# A nanobody against a YlxR domain-containing protein

Target, a YlxR domain-containing protein: MKKKKKVPERKCVITNEMKPKKDLIRIVRNKEGEVFVDETGKKNGRGAYLSKDKSVIEQARKTGILNKTLNAEISPTIYDELEALVEGD

Starting nanobody, numbered sequentially along the chain: DVQLVESGGGLVQPGGSLRLSCAASGRTFSKRAFGWFRQAPGKEREFVVAIRWNGSTYDAVSLEGRFTISRDNAKNTVYLQINSLRPEDTAVYYCASGFIFADPPLDREIYWSYWGQGTLVTVSS

Predicted complex (target, then binder):
Amino acid sequence: MKKKKKVPERKCVITNEMKPKKDLIRIVRNKEGEVFVDETGKKNGRGAYLSKDKSVIEQARKTGILNKTLNAEISPTIYDELEALVEGD
Amino acid sequence: DVQLVESGGGLVQPGGSLRLSCAASGRTFSKRAFGWFRQAPGKEREFVVAIRWNGSTYDAVSLEGRFTISRDNAKNTVYLQINSLRPEDTAVYYCASGFIFADPPLDREIYWSYWGQGTLVTVSS
Repeated sequence: MKKKKKVPERKCVITNEMKPKKDLIRIVRNKEGEVFVDETGKKNGRGAYLSKDKSVIEQARKTGILNKTLNAEISPTIYDELEALVEGD
Repeated sequence: DVQLVESGGGLVQPGGSLRLSCAASGRTFSKRAFGWFRQAPGKEREFVVAIRWNGSTYDAVSLEGRFTISRDNAKNTVYLQINSLRPEDTAVYYCASGFIFADPPLDREIYWSYWGQGTLVTVSS
């Protein structure tokens, strides 16, 4: 039998669902404590993942789950950037 | 994904001028910030200039205004005008793109998501 193709998956911290990385947006905290949106998934640091879904991003803003997950203060502009990425079509 | 392709590099004489282009793919061009960085032989890559989605610009102070960035949203293209070229401007010039809505120091590479392959500018001595 052919071996199944593996697609890297990560857990969305809002939904707790595992999804392929291409369906998620990574938010990263680097060693200096700075937080930014990581469009490519290649930035160094501690990461958290959110589904590419406006309602998920709104829930993350409301609950502060990223503050907890990344042990950092999350600038409101991070959420604006996340919304632009999802709505960028 | 965004793809960035720089062009316009070449050999120029000191005191001359050169215009570089960065063609960007994707549907989010008008929402993105773009920046130019350069890397001289044996040196680390350094910030040159950036332009935000709203057209505002941020320059490296040490370059004394010789570098001007502009954008053409209709053509999905960013430009770098380099004037009064000096031998120390010899470098590979890179275009970069990101979603940068805050007003952070744009000279940090960490804020930039996508990078082109670079175009070489050589200023003869």

All structures and binding effects described here are computed predictions rather than laboratory measurements.

## T28L+F99R+F101P

The T28L+F99R+F101P mutant, modelled with the target, is seemingly a far weaker binder than the starting design, which remains the incumbent, or best design so far. Originally, Thr28 in CDR1 touches target Gly88. In CDR3, Phe99 lies against target Glu39, Ala84 and Leu85, while Phe101 covers Asp80, Glu81 and Ala84 and hydrogen-bonds to Glu81 through its backbone. Proline lacks a backbone NH and could disrupt that bond, but the mutant cannot be placed reliably and no single change can be blamed.

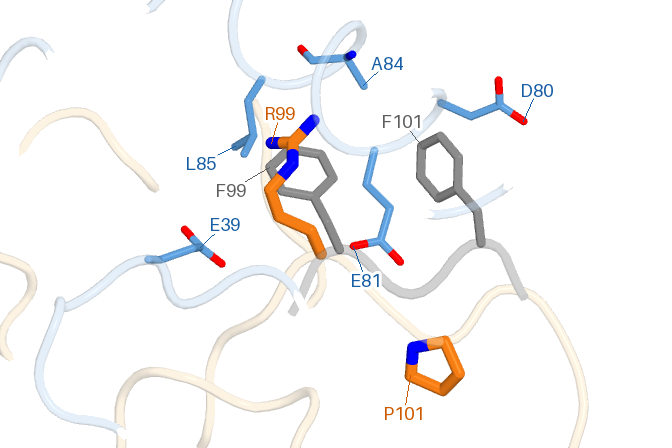
F99R+F101P near target Glu39, Asp80, Glu81, Ala84 and Leu85, with old side chains gray, new ones orange and target residues blue. Each close-up shows one of several predicted models, with close polar atoms joined by dashes; a bond that most other predictions lack is treated as absent in the text.

## R108D

In the R108D mutant, predicted recognition of the target is poorer than in the incumbent, which stays. Arg108 in CDR3 forms a salt bridge with target Glu34. Aspartate instead brings a like charge close, probably causing repulsion, and binder Tyr114 also loses contact with target Glu39.

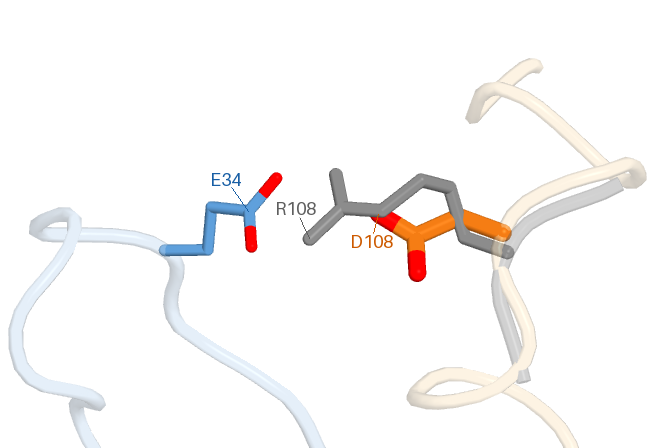
R108D beside target Glu34.

## R108N

With R108N, the binder is expected to track the incumbent closely, and the change is not kept. Asparagine only grazes target Glu34, but binder Tyr111 gains a hydrogen bond to it and settles against Phe36, perhaps compensating. Together, the two substitutions suggest that avoiding negative charge here matters more than keeping the salt bridge.

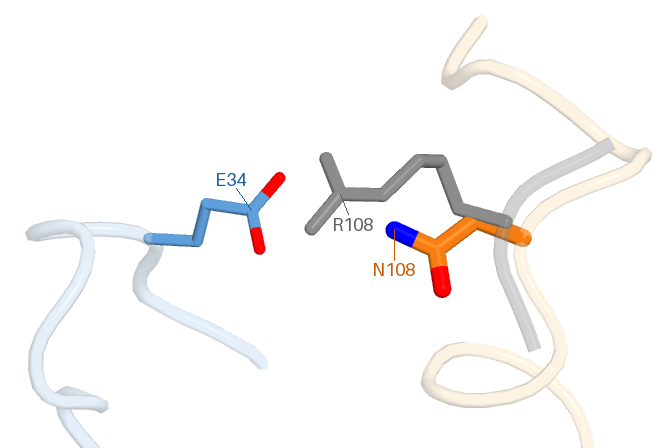
R108N beside target Glu34.

## I100R

Predicted affinity improves after I100R, and this mutant becomes the incumbent. Ile100 in CDR3 hardly reaches target Glu81, arginine merely brushes Glu81 and Phe36, and binder Ala102 loses contact with target Thr77. These contacts do not explain the gain, although positive charge may suit the acidic surroundings.

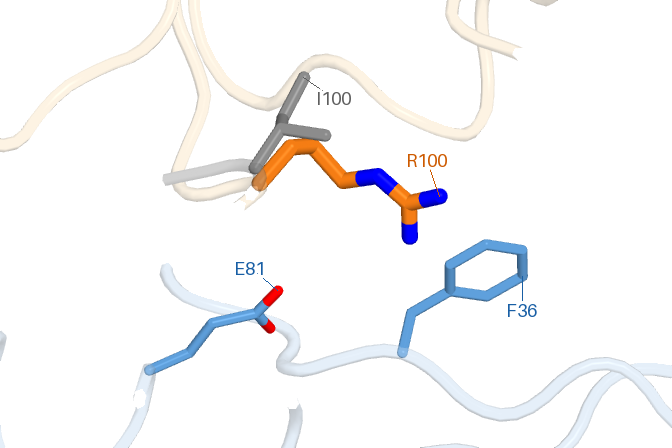
I100R near target Phe36 and Glu81.

## Y114L

Y114L seems to diminish predicted affinity sharply and is discarded. Tyr114 in CDR3 rests on target Thr40, whereas the leucine mutant has no dependable binding position. Leucine is hydrophobic but lacks the flat ring and hydroxyl, either of which may matter here.

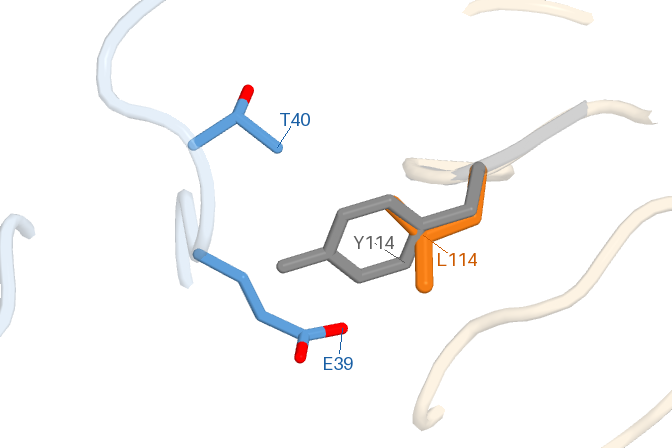
Y114L, laid onto the earlier design's pose, near target Glu39 and Thr40.

## S30R+F99V+F101Q

Modelled in complex, the S30R+F99V+F101Q mutant appears to be a stronger binder and becomes the incumbent. In CDR1, Ser30 scarcely meets target Asp89, while Arg30 lies against it and forms a hydrogen bond through its own backbone. Val99 keeps phenylalanine's contacts with target Glu39 and Leu85, exchanging Ala84 for Val37 and Glu81. Gln101 retains the backbone bond to Glu81 but gives up the ring's packing. The gain belongs to the combination, since no change is tested alone.

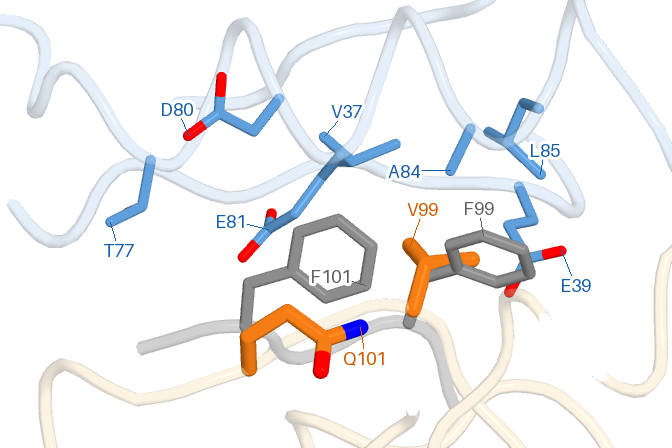
F99V+F101Q near target Val37, Glu39, Thr77, Asp80, Glu81, Ala84 and Leu85.

## F29W

In the F29W mutant, computed recognition is about equal to that of the incumbent, which stays. The backbone of Phe29 in CDR1 hydrogen-bonds to target Asp89, a residue that Trp29 only skims. Binder Tyr114 regains contact with target Glu39, possibly offsetting the loss.

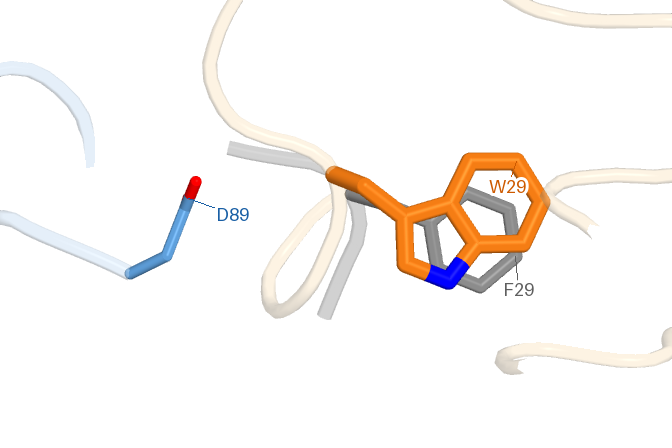
F29W beside target Asp89.

## Q101Y

With Q101Y included, the binder is predicted to outbind the incumbent by a wide margin, and replaces it. Tyrosine keeps glutamine's backbone bond to target Glu81 and restores packing on Asp80, Glu81 and Ala84. A broad ring probably suits this helical surface, where it can cover alanine and the carbon portions of the acidic side chains.

Elsewhere, binder Val99 loses target Val37 and Glu39, while Arg27 in CDR1 gains hydrogen bonds to the target backbone at Leu85, Val86 and Glu87. Carbonyls at a helix end are natural partners for arginine, so these bonds may share in the gain.

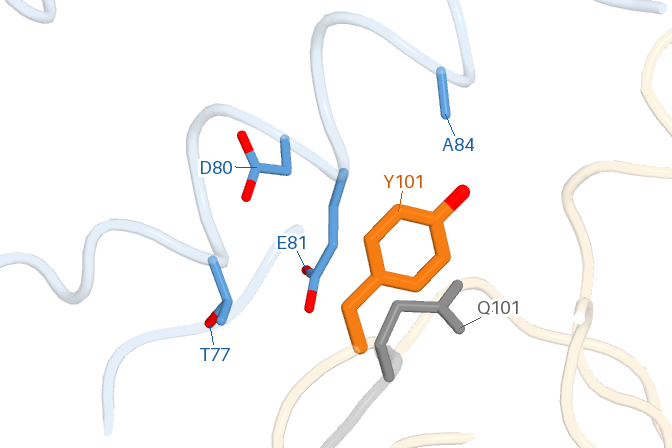
Q101Y near target Thr77, Asp80, Glu81 and Ala84.

## K31N

Computed affinity falls after K31N, so lysine stays. Lys31 in CDR1 lies against target Ala84 and Gly88 and forms a salt bridge with Glu87. The shorter, neutral asparagine touches Ala84 and bonds to its backbone, apparently a poor exchange for the charge pair. Binder Arg27 also loses its bonds to the helix end and approaches the like-charged target Lys52.

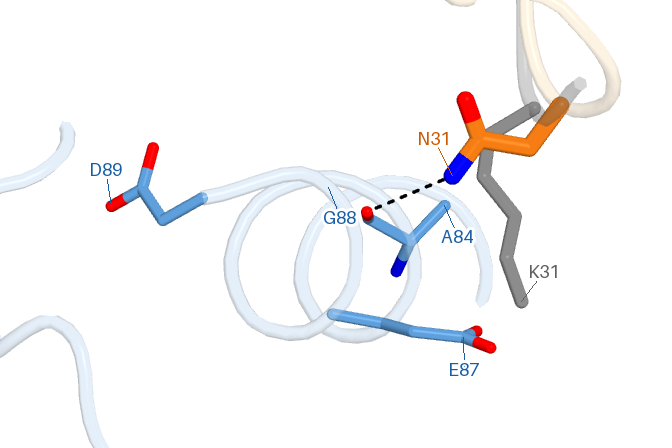
K31N near target Ala84, Glu87, Gly88 and Asp89.

## T28N

T28N appears to lower modelled affinity and is not kept. Thr28 now rests on target Leu85. Asparagine trades this contact for a hydrogen bond to the backbone of Glu87 and another, from its own backbone, to Asp89. Binder Arg27 meanwhile loses its bonds to target Leu85, Val86 and Asp89, so the new polar contacts may cost more than they supply.

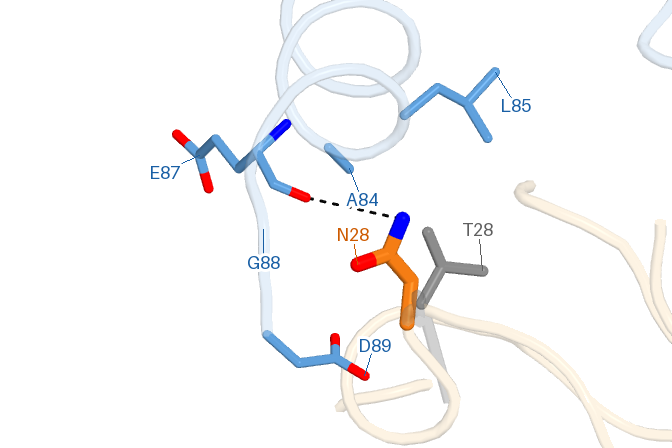
T28N near target Ala84, Leu85, Glu87, Gly88 and Asp89.

## V99N+E109Q+Y111R

The modelled V99N+E109Q+Y111R mutant is seemingly a much weaker binder, and the incumbent stands. Within CDR3, Asn99 preserves valine's packing on target Glu81 and Leu85 and adds a hydrogen bond to Glu81. Gln109 loses glutamate's marginal contact with target Lys43. Arg111 pairs with Glu81, abandoning tyrosine's hydrogen bond to Glu34 and its packing on Phe36.

Binder Arg100 gains contacts with target Ala84 and Glu87, and binder Asp103 with Thr77, but Arg27 releases the helix end. The new contacts apparently fail to compensate, though this mutant cannot separate the changes.

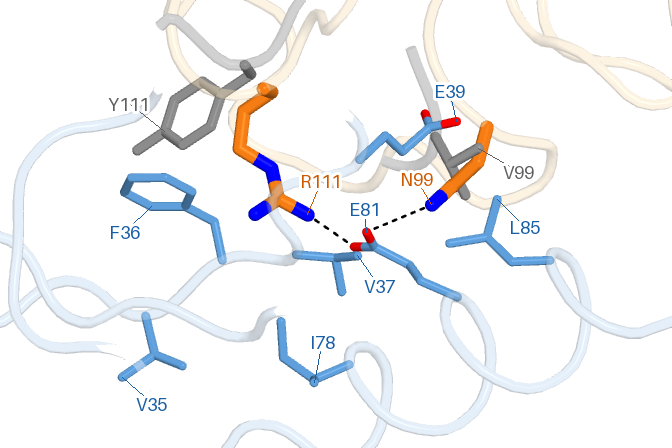
V99N+Y111R near target Val35, Phe36, Val37, Glu39, Ile78, Glu81 and Leu85.

## Y111S

In the Y111S mutant, predicted recognition is far poorer than in the incumbent, so tyrosine stays. Serine keeps a hydroxyl but makes no lasting target contact, presumably being too short to reach Glu34 or cover Phe36. The bonds from binder Arg27 to the helix end also disappear.

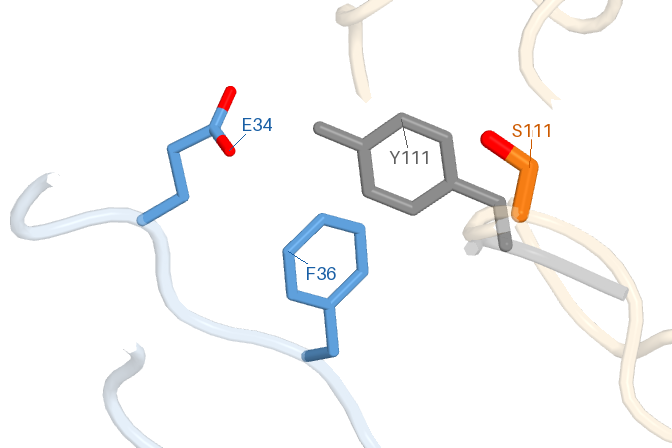
Y111S near target Glu34 and Phe36.

## T28V+Y101L+Y114I

Carrying T28V+Y101L+Y114I, the binder is expected to fall far short of the incumbent, which stays. The changes replace the residues that meet target Leu85 (Thr28), the Asp80–Ala84 surface (Tyr101), and Glu39 and Thr40 (Tyr114). No reliable complex emerges. Losing the rings is a plausible cause, consistent with Y114L, but the individual effects are unresolved.

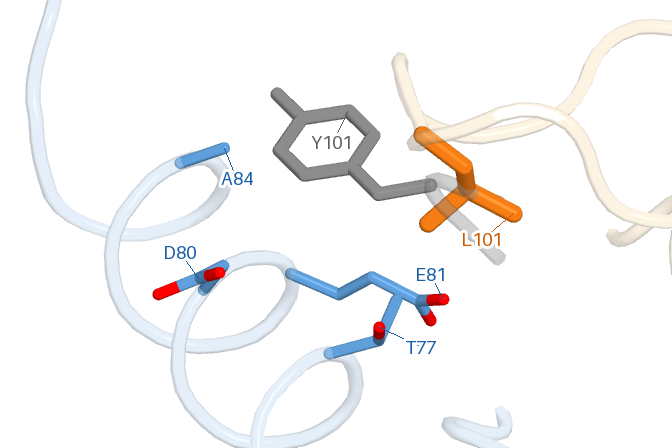
Y101L near target Thr77, Asp80, Glu81 and Ala84.

## Y114G

Predicted affinity drops steeply after Y114G, and the change is dropped. Without a side chain, glycine holds neither target Glu39 nor Thr40. Hydrogen bonds from binder Arg27 to target Glu87 and from the binder Ile110 backbone to target Lys43 also vanish. Since leucine fares badly too, the position seems to need more than hydrophobic bulk.

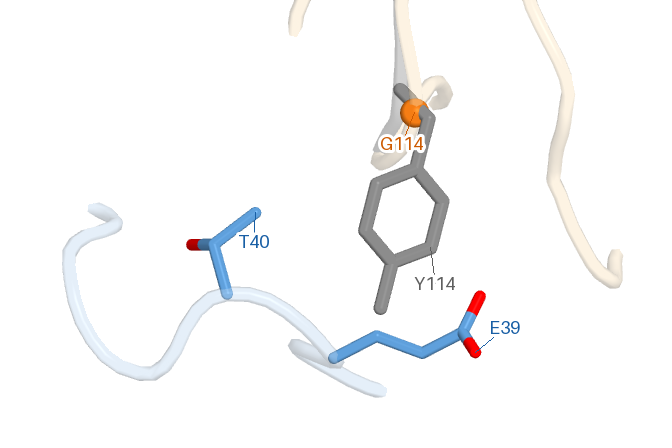
Y114G near target Glu39 and Thr40.

## Y111R

Y111R alone seems to weaken computed affinity greatly and is discarded. Arginine still lies against target Phe36 but lacks tyrosine's hydrogen bond to Glu34. Binder Val99 and Ile110 gain packing on target Glu39 and Lys43, respectively, while Arg27 again leaves the helix end. This change could by itself account for the outcome of V99N+E109Q+Y111R. Taken with serine, it suggests that the site favors a ring and hydroxyl together.

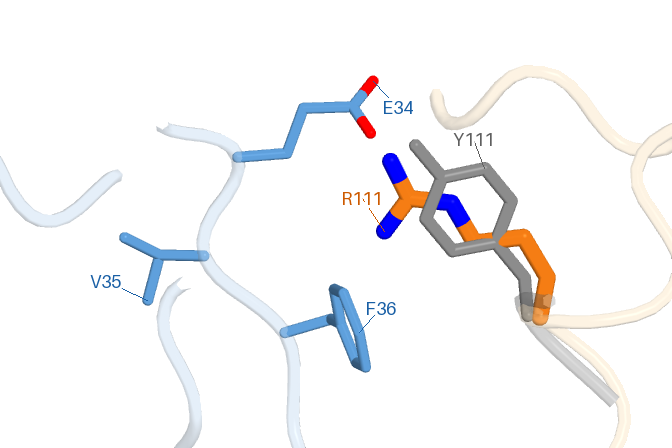
Y111R near target Glu34, Val35 and Phe36.

## G98R

The G98R mutant, modelled with the target, appears to be a weaker binder, and the incumbent stays. Gly98 in CDR3 hardly touches target Glu39, whereas arginine forms a salt bridge with Glu81. Binder Val99 gains packing and a backbone bond to Glu39, but Arg27 exchanges its bonds to the helix end for a salt bridge with target Asp89. That rearrangement, or the loss of glycine's flexibility, may outweigh the new charge pairs.

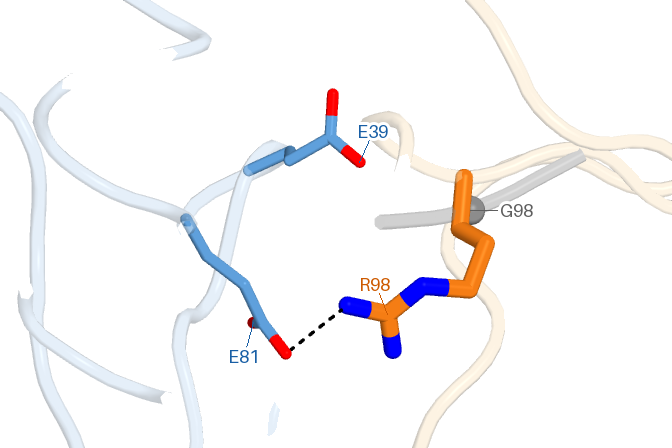
G98R near target Glu39 and Glu81.

## The final design and what the target favors

The best design carries S30R+F99V+I100R+F101Y, with position 101 reached by way of glutamine. It is predicted to bind far better than the starting nanobody, and its interface is modelled with confidence.

Final sequence: DVQLVESGGGLVQPGGSLRLSCAASGRTFRKRAFGWFRQAPGKEREFVVAIRWNGSTYDAVSLEGRFTISRDNAKNTVYLQINSLRPEDTAVYYCASGVRYADPPLDREIYWSYWGQGTLVTVSS

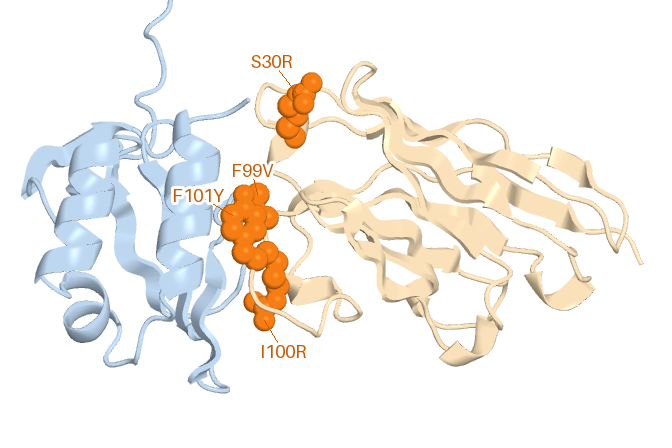
The final complex, with the target pale blue, the binder pale orange and side chains that differ from the start as orange spheres.

The predictions favor tyrosine at three CDR3 positions: 101 over the target helix at Asp80, Glu81 and Ala84; 111 against Phe36 while bonding to Glu34; and 114 on Glu39 and Thr40. Around them, compact Val99 meets target Glu81 and Leu85, Ser113 bonds to Glu39, and the backbones of Ile110 and Trp112 bond to Lys43. Arginine is favored over isoleucine at 100, and glycine over arginine at 98.

In CDR1, they favor basic residues facing the acidic target: Arg27 at the Leu85–Glu87 backbone, Arg30 against Asp89, Lys31 paired with Glu87 and Arg32 with Glu39. Of these, only Lys31 is tested by a change of its own. Threonine at 28, resting on target Leu85, is preferred to asparagine.

The predictions disfavor negative charge at 108 beside target Glu34, although neutral asparagine is tolerated, and they disfavor giving up the tyrosine rings. Extra salt bridges or hydrogen bonds offer no assurance of gain, and they repeatedly accompany weaker predicted binding when Arg27 loses its hold on the helix end.